Minibinder variants against GTP-binding protein 8 from Mortierellaceae

Target sequence, possibly a single domain of the protein: MVPENTAIPEVAFIGRSNIGKSSLINGLVNRNGLVKTSSKPGHTRMMNFFKVGERLSLVDMPGYGWKSRDEWGEMIIDYLRNRKNLRRIYILVDPSHGLKESDVQIMNLLDSSGLSYQVVLTKMDRLSKTKYSTAKAEIEAQLVKDAICCFPLVLGVSSKTKEGMDDLRAAVIQASQLSL

Starting binder, 66 residues: SDEEKEAWLKILRKEVAELAKKYKEEKDIEKRQFYFDEAMKVLGKILELSKDPEQDLKNFREMTAQ

Predicted complex (target, then binder):
Amino acid sequence: MVPENTAIPEVAFIGRSNIGKSSLINGLVNRNGLVKTSSKPGHTRMMNFFKVGERLSLVDMPGYGWKSRDEWGEMIIDYLRNRKNLRRIYILVDPSHGLKESDVQIMNLLDSSGLSYQVVLTKMDRLSKTKYSTAKAEIEAQLVKDAICCFPLVLGVSSKTKEGMDDLRAAVIQASQLSL
Amino acid sequence: SDEEKEAWLKILRKEVAELAKKYKEEKDIEKRQFYFDEAMKVLGKILELSKDPEQDLKNFREMTAQ
């Protein structure tokens, strides 16, 4: 089908199930010009590809932590390791919950594979400014201490209020080298 | 062969160190992230070939520490 090693740069999004991954990705691409190729729906194991103008592919990976903690992580990493045009991996985290055990397990696998990733805090509108700043600082401190392949800048977004979305969109474009 | 792997590793380890240095020196966040991403690609190759990938990860972490 469509998911193959192509020349088009790719940016992947991973995270726990129900983190709001699809809503975020749709907000990034503004739906105009979106081309979607899908497998049979029904489970979080399906990948969705959002191809933007033959220049960039956003890959919505299956959510982890849904069924089997270890098997999910290894399947996700095996897929990502084999994508030759993958430029960056964004891991979505709910700041009100912080890094869960499944997030840490995925990060450990990404580190051991040399796969670059960056944390995006979703649904930032659900926390007060003070609680959000505290949560972000705690997550950043943990990443500096424990993560290896994680770029240390943590991004925050709300697909509801659009806060942070322009910055994330710019980061995705930079990763694909579409507007350097 | 082991000799070919060691020669390749020596080149890759030098390359990742140069990229890590550029990462630490760069003030522009986008360029810092570019150097970080490029360093990861080289690190990934090192981890595939290395006899002691945990040491290579530790070394990389030290090169990129604040």

The site centres on a target loop containing I148, C149, C150 and F151, together with target R88, S116 and Q118 and a helix bearing Q174. The binder meets it mainly through helix 2, with further contacts from helices 1 and 3. All structures and effects on binding here are a prediction model's estimates, presumably reasonable but not measured. Each design is made from and compared with the baseline, the best design up to that point.

1. The first design changes F to Y at position 36 and Q to D at position 66. Binder F36, in helix 2, rests against target C149, C150 and F151, while the binder's terminal Q66 makes no lasting contact. Predicted binding is much weaker. The model cannot place the binder reliably, and this design alone cannot say which substitution is responsible.

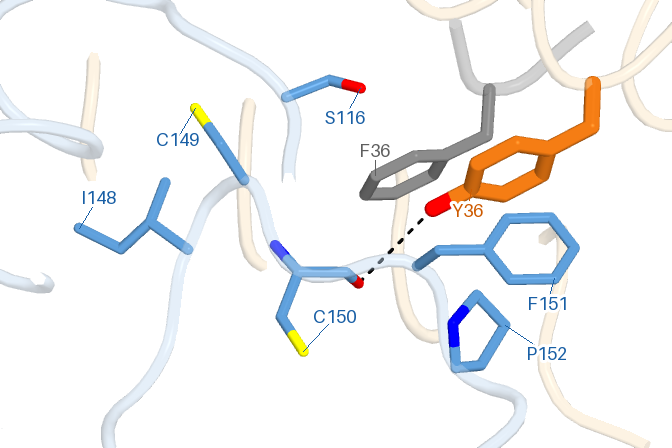
F to Y at position 36 beside target C149, C150 and F151, with the old side chain gray, the new one orange and target residues blue. Throughout, dashed lines are the polar contacts of just the one model drawn; only those that persist from model to model count as bonds in the text.

2. Helix 2 takes E to L at position 30 and Q to I at position 33. Binder E30 touches target Q174, and binder Q33 lies against target R88 and F151 while hydrogen bonding to Q118. The design is far less likely to bind, by the model, and has no dependable bound arrangement. Isoleucine cannot make glutamine's side-chain hydrogen bond, a plausible cause, though neither substitution is tested alone.

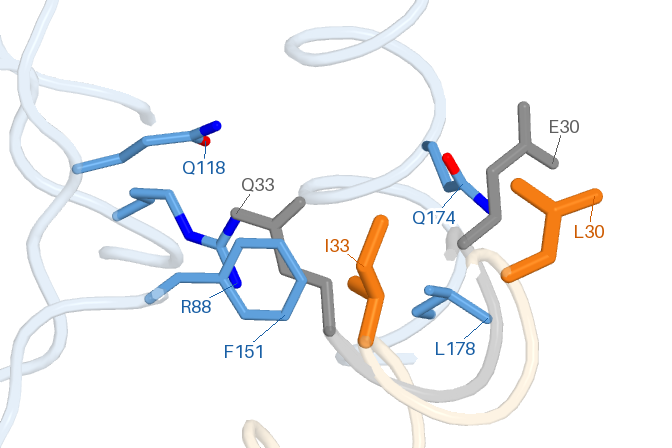
Q to I at position 33 and E to L at position 30, with target R88, Q118, F151 and Q174.

3. This design changes F to L at both positions 34 and 36. Binder F34 has no consistent partner, whereas F36 sits on target C149 to F151. The pair is predicted to impair binding severely, leaving the binder's placement uncertain. Leucine may cover the loop less well than a flat ring at position 36, but position 34 could also contribute.

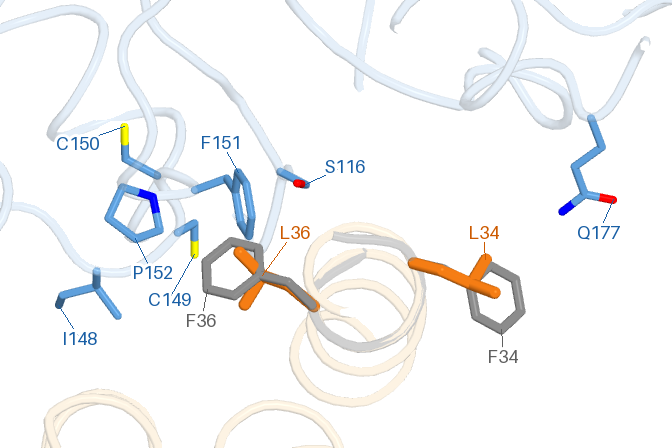
F to L at positions 34 and 36, overlaid on the baseline's pose, with target C149, C150, F151 and Q177.

4. Next, F to Y at position 36 is made alone, altering the ring that meets target C149 to F151. Predicted binding is much weaker, with no trustworthy pose, so this substitution suffices to explain design 1. The added hydroxyl may be crowded, or buried without a hydrogen-bond partner.

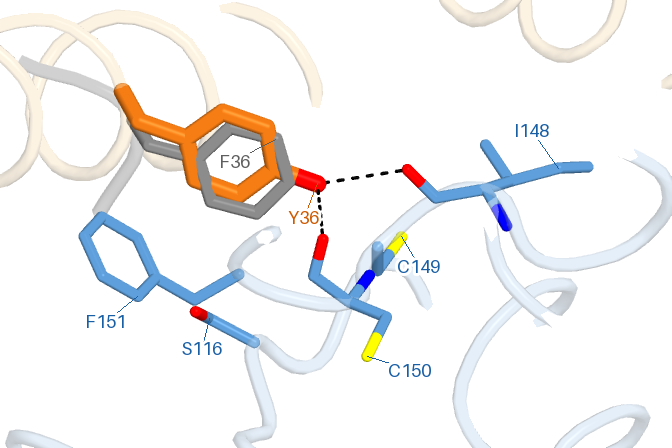
F to Y at position 36, with target S116 and I148 to F151.

5. The substitution is F to Q at position 34, a helix 2 residue without a stable target contact. Predicted binding is about the same, and the baseline stays. Binder Q34 and D37 both now touch target L178, to no evident benefit. A ring seems unnecessary here, which points toward position 36 as the problem in design 3.

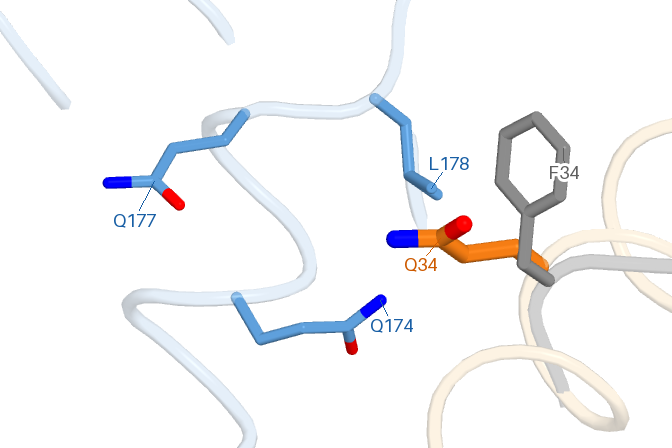
F to Q at position 34, with target Q174, Q177 and L178.

6. This design changes M to E at position 40 in helix 2, where methionine lies against target S116 and C149. By the model, it is far less likely to bind. No reliable complex emerges, probably because a carboxylate is costly to strip of water and press against these uncharged residues.

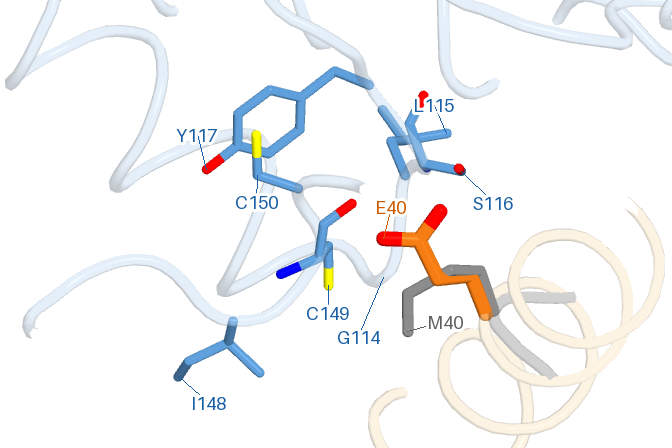
M to E at position 40, overlaid on the baseline's pose, with target G114, S116 and C149.

7. Two substitutions come together: E to Y at position 30 and R to K at position 61. Binder E30 contacts target Q174, while binder R61, in helix 3, touches target I148 and hydrogen bonds to the K145 backbone. The pair is predicted to boost binding greatly, and both enter the baseline. Binder Y30 spreads across target A170, A171 and Q174. Binder K61 still touches target I148 but now bonds to the backbone of V144 and A147. The ring plausibly covers a nonpolar patch formed by the alanines, and lysine's ammonium group suits backbone carbonyls. Either or both could explain the gain.

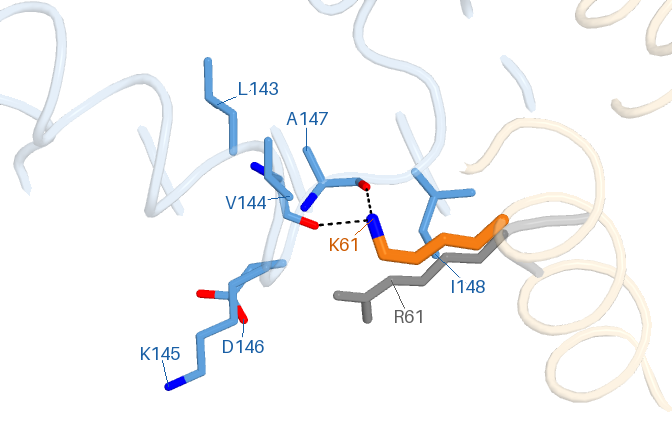
R to K at position 61, with target V144, K145, A147 and I148.

8. Here the change is K to T at position 61, replacing the lysine that bonds to the backbone of target V144 and A147 and leans on I148. Predicted binding is weaker, so lysine stays. Threonine loses those bonds and only grazes target I148, although binder F36 gains contact with target S116. It is probably too short to reach the carbonyls.

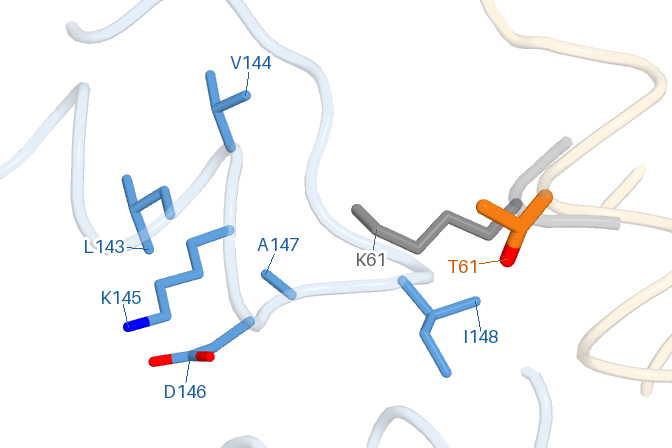
K to T at position 61, with target V144, A147 and I148.

9. The design changes M to V at position 40, where the baseline's methionine touches target G114, S116 and C149. This is predicted to improve binding, and V40 joins the baseline. Valine keeps those partners and adds target L115, suggesting that a compact nonpolar group fits well. Elsewhere, binder K41 is no longer near the like-charged target R87, and binder L47 leaves target S113. Reduced repulsion may therefore contribute too.

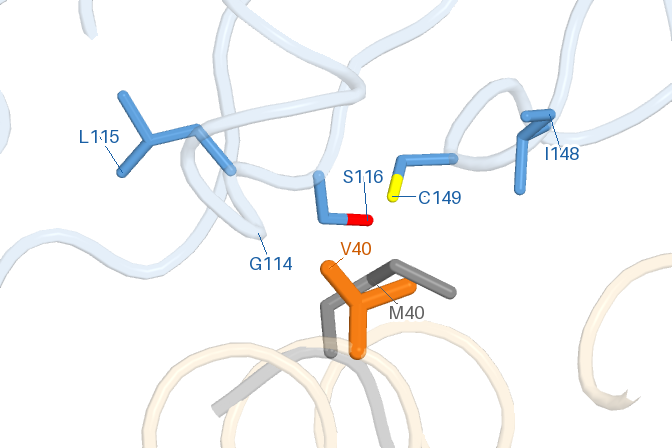
M to V at position 40, with target G114, L115, S116 and C149.

10. In helix 2, K to R at position 31 replaces a lysine that just brushes target L178. Predicted binding is essentially unchanged, and the substitution is not kept. Arginine rests more fully on target L178, but this contact appears to matter little, as in design 5.

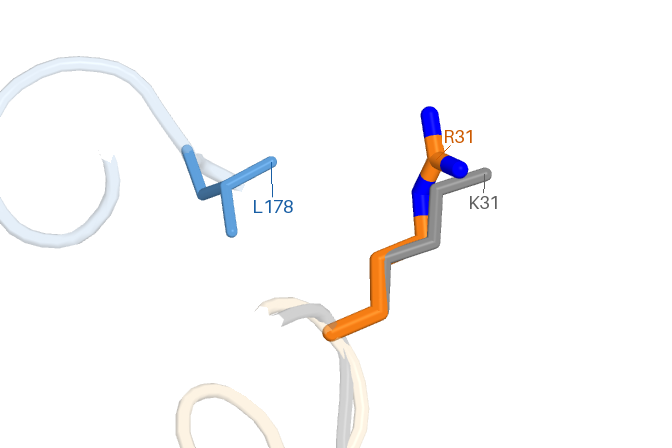
K to R at position 31, with target L178.

11. This design changes K to R at position 41, a helix 2 residue with no persistent target contact in the baseline. The model finds it about as likely to bind, so lysine remains. Arginine finds no partner either and carries the same charge, which probably explains the result.

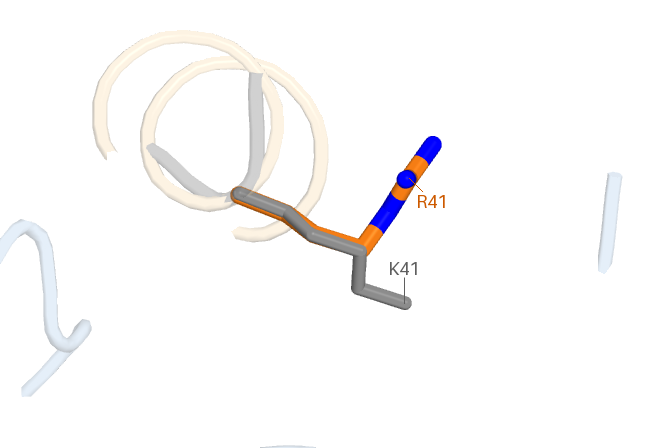
K to R at position 41, with no target residue near enough to show.

12. The substitution is L to I at position 43 in helix 2, where leucine lightly touches target C149. Predicted binding holds level, and the baseline is retained. Isoleucine skims target G114, binder L57 meets target D111, and binder K41 again approaches target R87. These shifts may be minor or may cancel out.

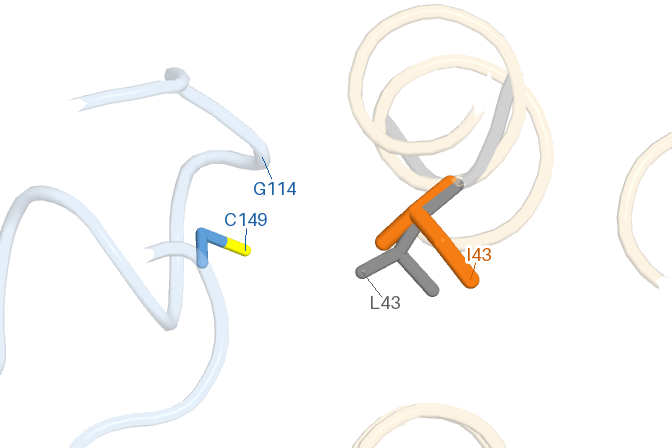
L to I at position 43, with target G114 and C149.

13. The same leucine, in marginal contact with target C149, is replaced again with L to K at position 43. This is predicted to diminish binding, and leucine stays. Lysine hydrogen bonds to the target D111 backbone and lies against C149, while binder F36 and L47 gain target S116 and S112, respectively. The added contacts do not explain the loss, though partly burying a charge might.

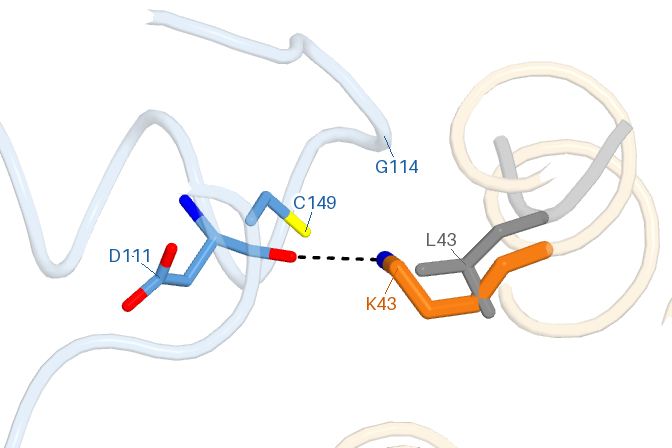
L to K at position 43, with target D111, G114 and C149.

14. This design pairs V to A at position 16 with R to K at position 32. Binder V16, in helix 1, has no regular target contact, and R32, in helix 2, only grazes target F151 in the baseline. Predicted binding is much the same, and neither is kept. Alanine likewise has no partner and lysine makes the same glancing contact, so both positions seem peripheral.

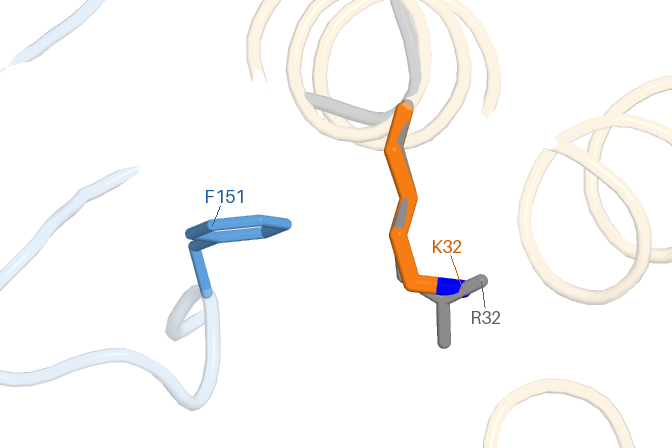
R to K at position 32, with target F151.

15. The substitutions are Y to F at position 30 and F to W at position 36. Binder Y30 covers target A170, A171 and Q174, and binder F36 covers target C149 to F151. By the model, the design is about equally likely to bind, and the baseline stands. Both new rings keep those partners, and tryptophan adds a hydrogen bond to the target C149 backbone. Unless the two effects offset each other, the hydroxyl at position 30 is dispensable and position 36 accepts a larger ring. Tyrosine's poor showing at 36 then likely reflects where its hydroxyl points more than overall size.

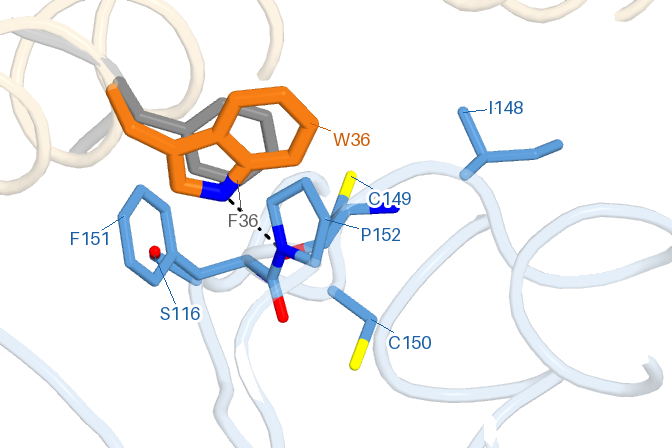
F to W at position 36, with target C149, C150 and F151.

The best overall is design 9, which carries E to Y at position 30, M to V at position 40 and R to K at position 61. Its predicted binding is much stronger than the starting binder's, and its interface is modelled with confidence.

Final sequence: SDEEKEAWLKILRKEVAELAKKYKEEKDIYKRQFYFDEAVKVLGKILELSKDPEQDLKNFKEMTAQ

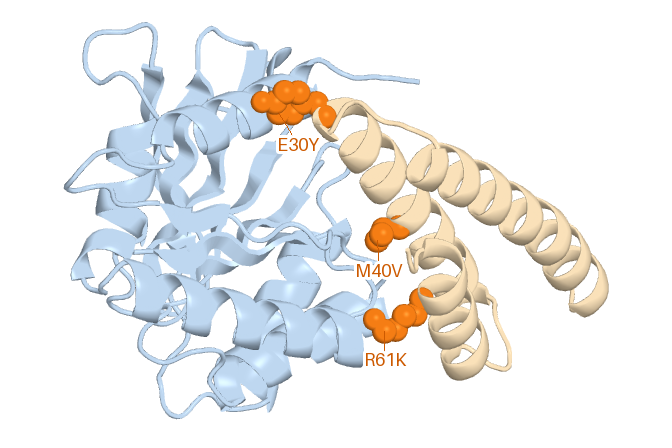
The whole final complex, with the target pale blue, the binder pale orange and side chains that differ from the start as orange spheres.

The predictions favor an interface carried by binder positions 30, 33, 36, 37 and 40 in helix 2 and position 61 in helix 3. Position 36 suits phenylalanine, or apparently tryptophan, against target C149 to F151, and position 40 suits a compact nonpolar residue such as valine. An aromatic ring at 30, over target A170 and A171, is favored together with lysine at 61, which reaches the target backbone at V144 and A147.

The best design also retains binder Q33, hydrogen bonded to target Q118, and binder D37, which forms a salt bridge with target R88 and a hydrogen bond with S116. Binder Y23 and I29 rest on target F151, and binder L57 on target I148. None of these is varied alone, so the case for them rests mainly on modelled contacts.

The predictions disfavor tyrosine and probably leucine at 36, glutamate at 40, lysine at 43, threonine at 61, and leucine at 30 combined with isoleucine at 33. Conservative changes at 16, 31, 32, 41 and 43, and extra contact with target L178, make little predicted difference.